# Side-chain changes in a minibinder for an indolepyruvate–ferredoxin oxidoreductase subunit

The surface covered by this binder consists mainly of an exposed β-strand and nearby loops on the beta subunit of indolepyruvate–ferredoxin oxidoreductase from Sulfolobaceae. All structures and effects described here come from comparing computed models, and none is measured.

Target sequence: MEKLDILIAGIGGQGVITLGKIIATSALISGVKALVAETHGLAQRGGAVNVHVRLGNVYSPLIKKADFLVALEATEALRNLSYADKETILIVNERVERSVLPKVKMLSLDEIKERLKEYRAIYIPAERIAIDSGNPRGANIVMLSLLMDFGLKKLIDEDKLLSLLDEKNKRVYLAGKESITFLRIR

Starting binder, 94 residues: GDDEFDEMVRDIEEKGIELKRLNEEFRRLSEDDDDYEEIKEESIQKLIDLFSDLEDLLEEADEGDFSEEQKRYLKFLFEKYMSFAGNFFFVYII

Predicted structure:
Amino acid sequence: MEKLDILIAGIGGQGVITLGKIIATSALISGVKALVAETHGLAQRGGAVNVHVRLGNVYSPLIKKADFLVALEATEALRNLSYADKETILIVNERVERSVLPKVKMLSLDEIKERLKEYRAIYIPAERIAIDSGNPRGANIVMLSLLMDFGLKKLIDEDKLLSLLDEKNKRVYLAGKESITFLRIR
Amino acid sequence: GDDEFDEMVRDIEEKGIELKRLNEEFRRLSEDDDDYEEIKEESIQKLIDLFSDLEDLLEEADEGDFSEEQKRYLKFLFEKYMSFAGNFFFVYII
Repeated sequence: MEKLDILIAGIGGQGVITLGKIIATSALISGVKALVAETHGLAQRGGAVNVHVRLGNVYSPLIKKADFLVALEATEALRNLSYADKETILIVNERVERSVLPKVKMLSLDEIKERLKEYRAIYIPAERIAIDSGNPRGANIVMLSLLMDFGLKKLIDEDKLLSLLDEKNKRVYLAGKESITFLRIR
Repeated sequence: GDDEFDEMVRDIEEKGIELKRLNEEFRRLSEDDDDYEEIKEESIQKLIDLFSDLEDLLEEADEGDFSEEQKRYLKFLFEKYMSFAGNFFFVYII
């Protein structure tokens, strides 16, 4: 049975945990085992959060190196590079959250992209796509659609995944799929 | 072989000793302490490395490379160190 390791990273409130649960539940109803490890503690209060999602016949709930690193906030891609190697595909939302926390360095999106140039990275303006499709809070569903196209579809039945989404999130998902053509990721 | 099993288990147990030390240090810290995030990250990395080694052994056990006694010891180690994972993660199977 194939294995797939997905690290989801972002800031509290962006639907990081929700995205992990959708993937894991979609795997379950597709007959695929899923292990999930969510970070806990006070770091989740508007701070950095990640979720480890391991699909297939695995023993550990923890990822050492991910097949996919999905960053709902672009700075969090950099923060989580310890989970990435040259085979890792990064899917990065083009969002940089301004921090009010002291001692946090702020990099622009362009500076982040420069730091990621040696990695296999796909960038997407997920908030814009979600807004344009009618659900401003659906950036995580846009990210799901890309992850599905690039990786999850080899393990997860798309119709079963879609059955978990309400109608407005189905529209977001489809808009995300359509955006792949414009990304020209070849 | 038995020599490889013993060596890999020794490596895991060495990581377990360090993980226990880090966990004790982390429990004495609050979020306001300068070292909090550093010790947290070090603890998480040690845990990841330990479980990576343990997973490698469990995969070899599935190939039939180990005795029943060795397999039982791997299960014991897995359960022993899973409690440390709970200090940093909510872990669940779906």

The binder's C-terminal strand, Phe89 to Tyr92, pairs with the target strand around Val36 and Glu38. Its second and third helices cover the target loop from Tyr59 to Lys64, with binder Glu55 and Asp49 forming salt bridges to target Arg54 and Lys64, respectively. Each variant is made from the best design so far and compared with it.

## 1. Positions 52 and 90

With serine 52 changed to aspartate and phenylalanine 90 to lysine, predicted affinity probably stays level with the starting design. Asp52 gains a salt bridge to target Lys64, but the bridge from binder Glu59 to target Lys3 disappears. Lys90 gives up contact with target His40 while keeping the backbone hydrogen bond to target Glu38, which needs no particular side chain. Neither change is kept.

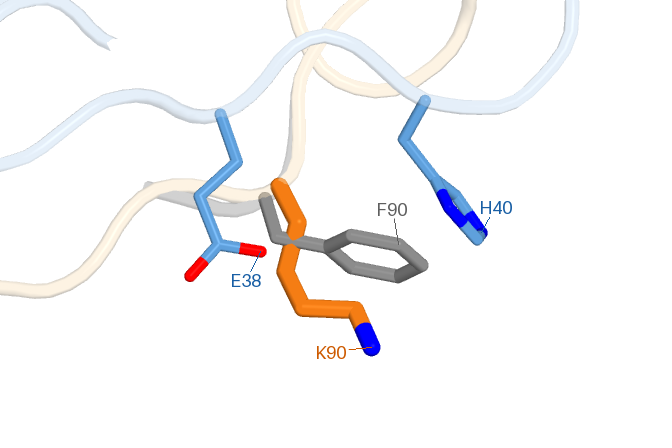
Phenylalanine 90 to lysine beside target Glu38 and His40, with the old side chain gray, the new one orange and target residues blue. Here and below, any dashes link polar atoms that lie close in one sampled model; a bond that most other predictions lack is treated as absent in the text.

## 2. Positions 60 and 94

For glutamate 60 to arginine with isoleucine 94 to glutamine, predicted binding strength seems higher than for the best design so far. Position 60 has no lasting target contact either way. Gln94 retains the backbone bond to target Ala34 and contact with Ala24, but leaves Leu28. A polar residue may suit the end of the chain, although the contacts do not explain the gain. Both changes are carried forward.

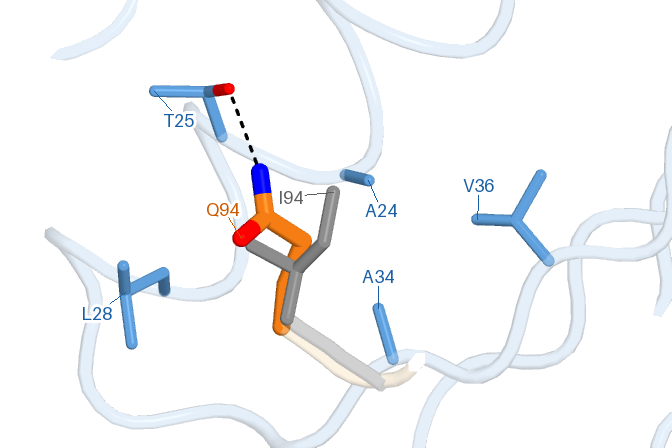
Isoleucine 94 to glutamine, with target Ala24, Thr25, Leu28, Ala34 and Val36.

## 3. Positions 48, 88 and 90

Changing isoleucine 48 to tyrosine, phenylalanine 88 to aspartate and phenylalanine 90 to tryptophan greatly hinders predicted binding. The variant cannot be placed reliably on the target. Previously, Ile48 nestled against target Leu62, Lys64 and Tyr83, while Phe88 and Phe90 made backbone bonds to target His40 and Glu38. Crowding by the larger rings or the new charge could be responsible, and all three changes are dropped.

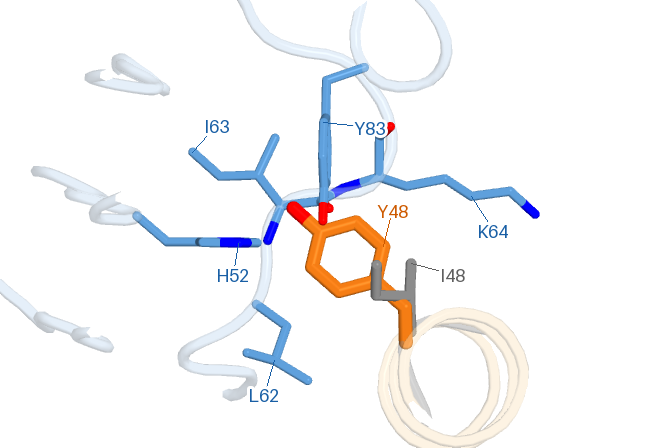
Isoleucine 48 to tyrosine, with the variant laid onto the earlier design's pose near target His52, Leu62, Ile63, Lys64 and Tyr83.

## 4. Positions 40 and 41

The variant with lysine 40 to tyrosine and glutamate 41 to aspartate probably matches the best design so far in computed affinity. Neither original residue holds a persistent target contact, whereas Tyr40 lies against target Arg45 and Asp41 forms a salt bridge with it. Both pairings suit arginine, but solvent exposure may limit their value. Neither is kept.

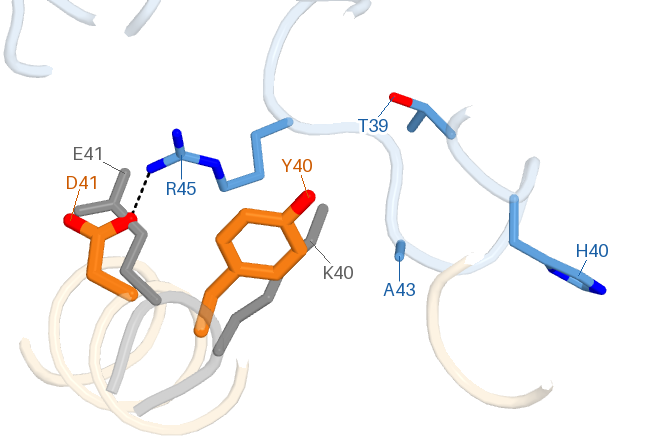
Lysine 40 to tyrosine and glutamate 41 to aspartate, with target Thr39, His40, Ala43 and Arg45.

## 5. Positions 37, 40 and 51

With glutamate 37 to aspartate, lysine 40 to tyrosine and phenylalanine 51 to alanine, modelled binding strength seems unchanged. Asp37 and Tyr40, at positions previously without stable contacts, only graze target Arg45 and Thr39. The Phe51 ring merely brushed target Ser60 and Leu62, which may explain why its removal is tolerated. The changes are set aside.

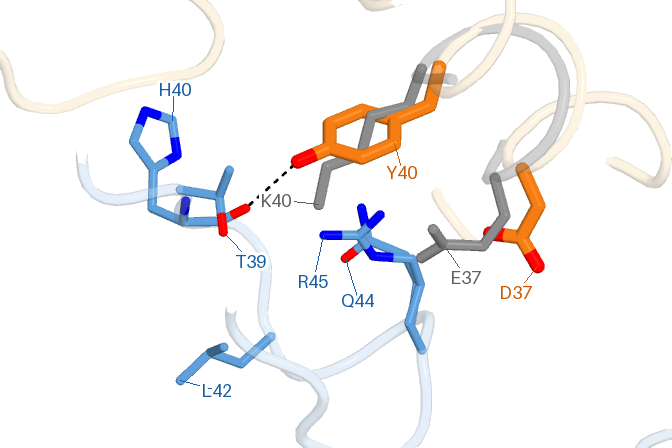
Lysine 40 to tyrosine and glutamate 37 to aspartate, with target Thr39, His40, Leu42, Gln44 and Arg45.

## 6. Positions 37, 59 and 93

Together, glutamate 37 to aspartate, glutamate 59 to leucine and isoleucine 93 to glycine help predicted binding. Asp37 now forms a salt bridge with target Arg45. Leu59 sacrifices the bridge to target Lys3 but stays against target Tyr59, offering the ring a nonpolar partner. Gly93 loses most contact with target Leu35, while binder Tyr92 gains contact with target Lys21. The credit cannot be divided, and Asp37 has already appeared in a variant without benefit. All three changes are carried forward.

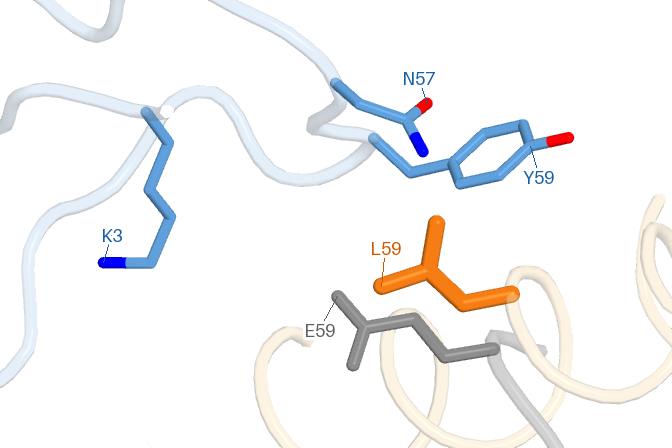
Glutamate 59 to leucine, with target Lys3, Asn57 and Tyr59.

## 7. Positions 31, 55 and 89

After glutamate 31 to asparagine, glutamate 55 to isoleucine and phenylalanine 89 to tryptophan, predicted affinity probably sinks below the best design so far. The binder adopts a different pose. Asn31 loses a backbone bond to target Arg45, and Trp89 moves from the target strand to Leu28 and Gly31. Ile55 meets target Ile22, Thr25 and Leu164 instead. Isoleucine cannot reproduce glutamate's bonds to target Arg54 and the backbone of Tyr59 and Ser60, so a lost anchor is one plausible cause. The variant is discarded.

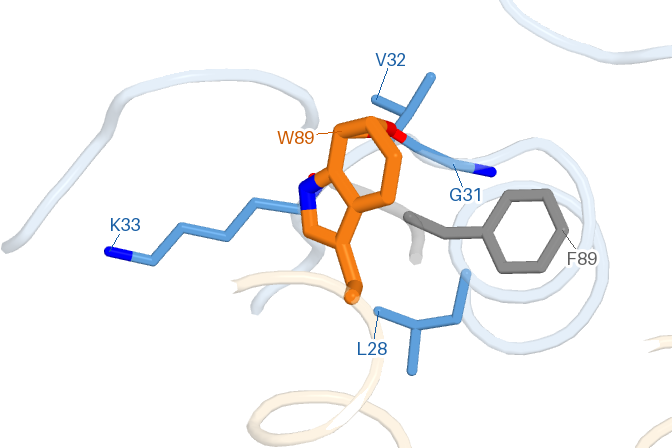
Phenylalanine 89 to tryptophan, with the old binder laid onto the new pose near target Leu28, Gly31, Val32 and Lys33.

## 8. Positions 89 and 94

For phenylalanine 89 to arginine with glutamine 94 to tryptophan, computed binding strength seems lower. Phe89 lay against target Ala37, Glu38, Thr39 and Leu62, whereas Arg89 makes only a backbone pairing with Glu38. Trp94 touches target Leu28, as Gln94 had come to do, but loses the backbone bond to Ala34. Binder Gly86 and Phe88 also release target His40. The strand appears less well seated, and neither change is kept.

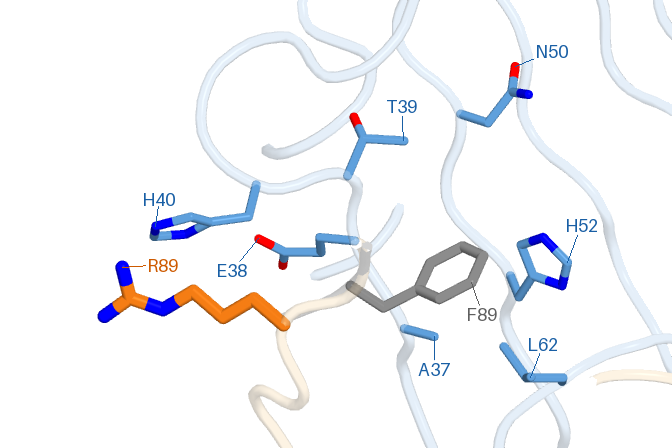
Phenylalanine 89 to arginine, with target Ala37, Glu38, Thr39, His40, Asn50, His52 and Leu62.

## 9. Positions 40 and 47

Changing lysine 40 to tyrosine and leucine 47 to alanine is neutral for predicted binding. In the best design so far, Lys40 hydrogen-bonds to the backbone of target Ala43; Tyr40 only skims the target from Thr39 to Leu42. Position 47 grazes target Leu62 with either side chain, suggesting that leucine contributes little. Both changes are dropped.

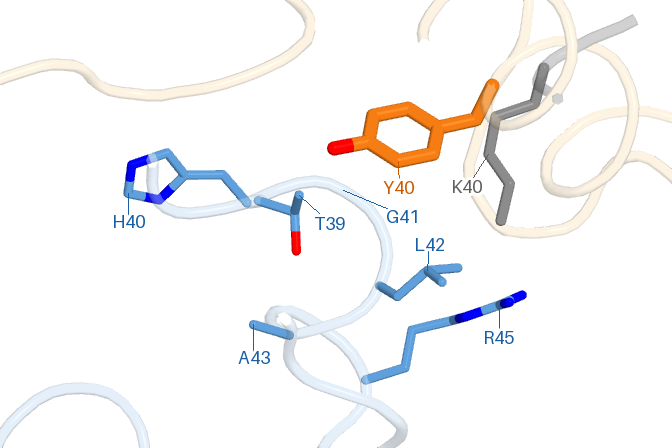
Lysine 40 to tyrosine, with target Thr39, His40, Gly41, Leu42, Ala43 and Arg45.

## 10. Positions 40, 51 and 78

The variant combining lysine 40 to tyrosine, phenylalanine 51 to alanine and phenylalanine 78 to leucine probably stays level in modelled affinity. Tyr40 rests on target Ala43 without lysine's hydrogen bond, and Ala51 remains marginal. Leu78 loses target Ser60 but still covers Tyr59, so an aliphatic side chain may suffice there. None is retained.

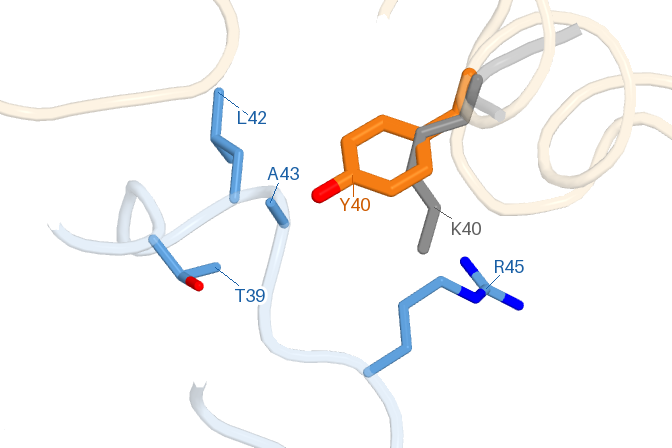
Lysine 40 to tyrosine, with target Thr39, Leu42, Ala43 and Arg45.

## 11. Positions 40 and 90

With lysine 40 to tyrosine and phenylalanine 90 to lysine, predicted binding strength seems level with the best design so far. Tyr40 trades target Ala43 for Thr39, His40 and Leu42, bonding to the His40 backbone. Its shifting placement across variants suggests it has no defined pocket. Lys90 preserves the backbone pairing with target Glu38. Neither change is kept.

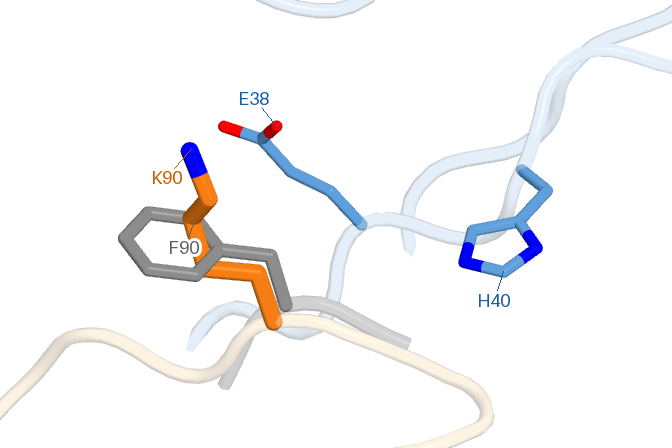
Phenylalanine 90 to lysine, with target Glu38 and His40.

## 12. Positions 51 and 90

Phenylalanine 51 to tryptophan with phenylalanine 90 to leucine leaves computed binding about the same. The larger Trp51 turns a glancing contact into fuller coverage of target Ser60, Pro61 and Leu62. However, binder Glu55 loses packing against that serine and Met82 against the proline, perhaps offsetting the gain. Leu90 keeps the backbone bond to target Glu38. The variant is set aside.

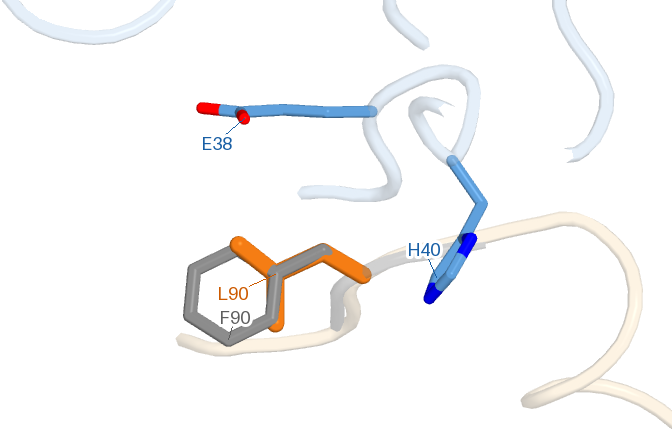
Phenylalanine 90 to leucine, with target Glu38 and His40.

## 13. Positions 51, 53 and 82

With phenylalanine 51 to valine, aspartate 53 to isoleucine and methionine 82 to glutamine, predicted affinity probably holds steady. Val51 is as peripheral as phenylalanine, and position 53 stays clear of the target. Gln82, similar in length to methionine, keeps contact with target Pro61 and adds a hydrogen bond to Ser60, which may only repay the cost of shedding water. None is carried forward.

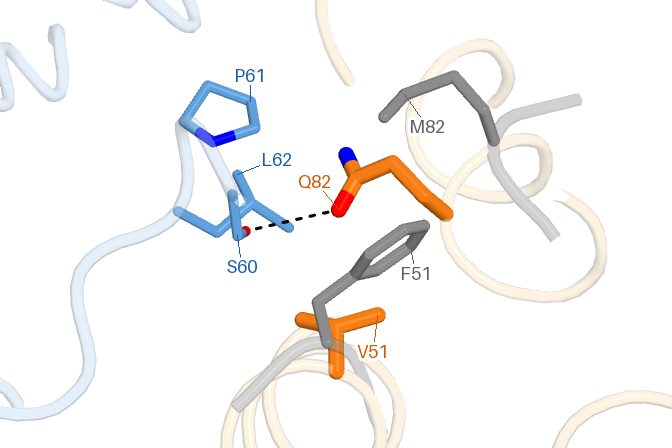
Methionine 82 to glutamine and phenylalanine 51 to valine, with target Ser60, Pro61 and Leu62.

## 14. Positions 83, 86 and 90

For serine 83 to alanine, glycine 86 to serine and phenylalanine 90 to lysine, modelled binding strength seems unchanged. Position 83 remains outside the interface, and Lys90 again pairs with target Glu38. Ser86 loses glycine's backbone bond to target His40, which therefore appears dispensable. The changes are dropped.

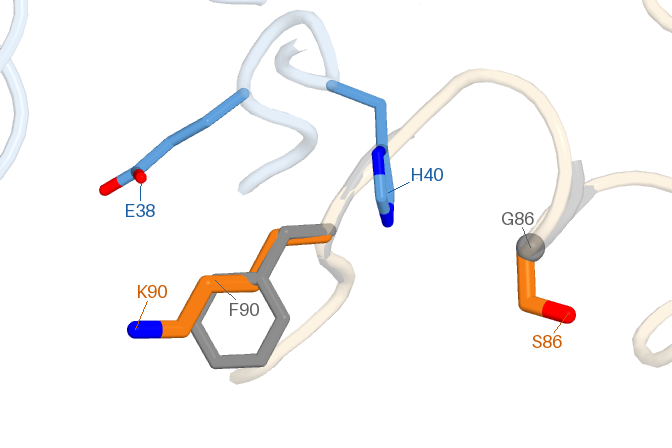
Phenylalanine 90 to lysine and glycine 86 to serine, with target Glu38 and His40.

## 15. Positions 48 and 87

Changing isoleucine 48 to valine and asparagine 87 to threonine is neutral for predicted binding. The shorter Val48 no longer reaches target Tyr83 but still meets Leu62 and Lys64, apparently enough for this patch. Thr87 loses only faint contacts with target His40 and Leu42. Neither change is kept.

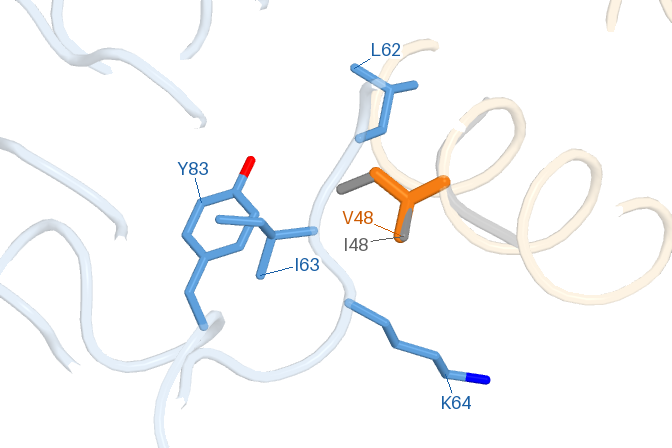
Isoleucine 48 to valine, with target Leu62, Ile63, Lys64 and Tyr83.

## 16. Positions 52 and 90

The variant with serine 52 to asparagine and phenylalanine 90 to valine probably equals the best design so far in computed affinity. Asn52 lies more fully against target Lys64 than serine did, without a salt bridge. Val90, a residue well suited to strands, maintains the backbone pairing with target Glu38. Both are set aside.

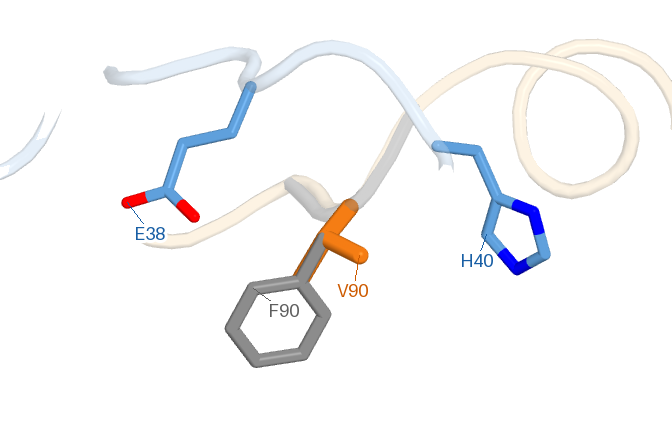
Phenylalanine 90 to valine, with target Glu38 and His40.

## 17. Positions 36 and 58

With tyrosine 36 to asparagine and leucine 58 to arginine, predicted binding strength seems lower than for the best design so far. Tyr36 bonded to the backbone of target Leu42 and leaned on Arg45, and the short Asn36 holds neither. Arg58 keeps leucine's contact with target Tyr59 and adds a hydrogen bond, but brings charge among nonpolar neighbours. Either change could account for the decline, and both are dropped.

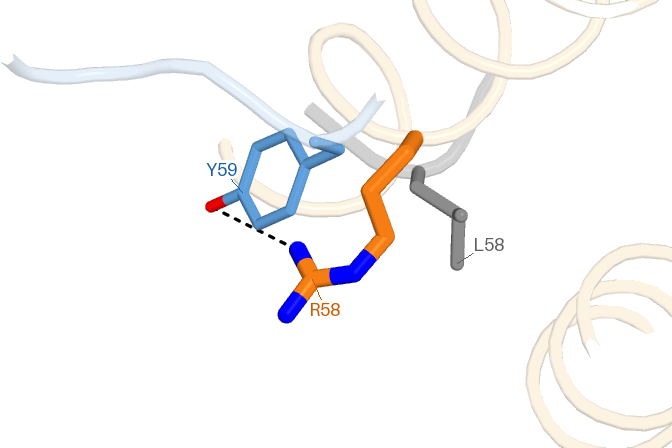
Leucine 58 to arginine, with target Tyr59.

## 18. Positions 26 and 40

Phenylalanine 26 to leucine with lysine 40 to isoleucine makes little difference to predicted binding. Position 26 only brushes target Leu42 in either form. Ile40 exchanges lysine's bond to target Ala43 for nonpolar contact with Leu42, apparently an even trade. Neither change is kept.

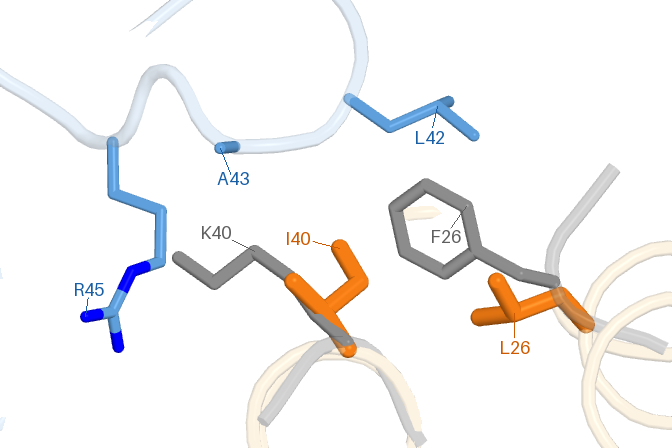
Lysine 40 to isoleucine and phenylalanine 26 to leucine, with target Leu42, Ala43 and Arg45.

## The best design and what the predictions favor

Variant 6 is the best overall, with a confidently modelled interface and predicted binding far better than at the start. It carries glutamate 37 to aspartate, glutamate 59 to leucine, glutamate 60 to arginine, isoleucine 93 to glycine and isoleucine 94 to glutamine.

Final sequence: GDDEFDEMVRDIEEKGIELKRLNEEFRRLSEDDDDYDEIKEESIQKLIDLFSDLEDLLLRADEGDFSEEQKRYLKFLFEKYMSFAGNFFFVYGQ

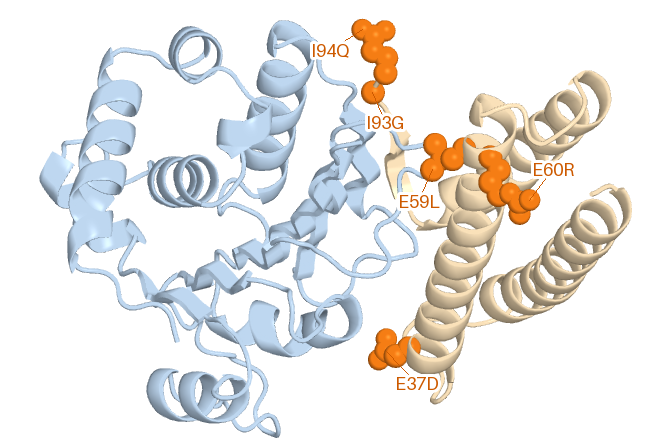
The whole final complex, with the target pale blue, the binder pale orange and side chains that differ from the start as orange spheres.

The predictions favor a binder strand that pairs with the target's exposed strand, with phenylalanine at position 89 against target Ala37 and Leu62. Binder position 90 serves through its backbone and accepts lysine, leucine or valine. The chain can end with glycine and glutamine.

On the helices, the favored arrangement has binder Glu55 bonded to target Arg54 and the adjacent loop, nonpolar residues at 58, 59 and 78 around target Tyr59, and a compact aliphatic residue at 48 against target Leu62. Binder Tyr36 and Asp37 engage target Arg45. Positions 40, 47, 51 and 52 are permissive, and added contacts at 40, 51 and 52 bring no evident gain.

Because every variant combines changes, the cautions apply to combinations. The predictions disfavor those that replace binder Phe89, remove Glu55, shorten Tyr36 while charging position 58, or, most strongly, place larger rings at 48 and 90 alongside aspartate at 88.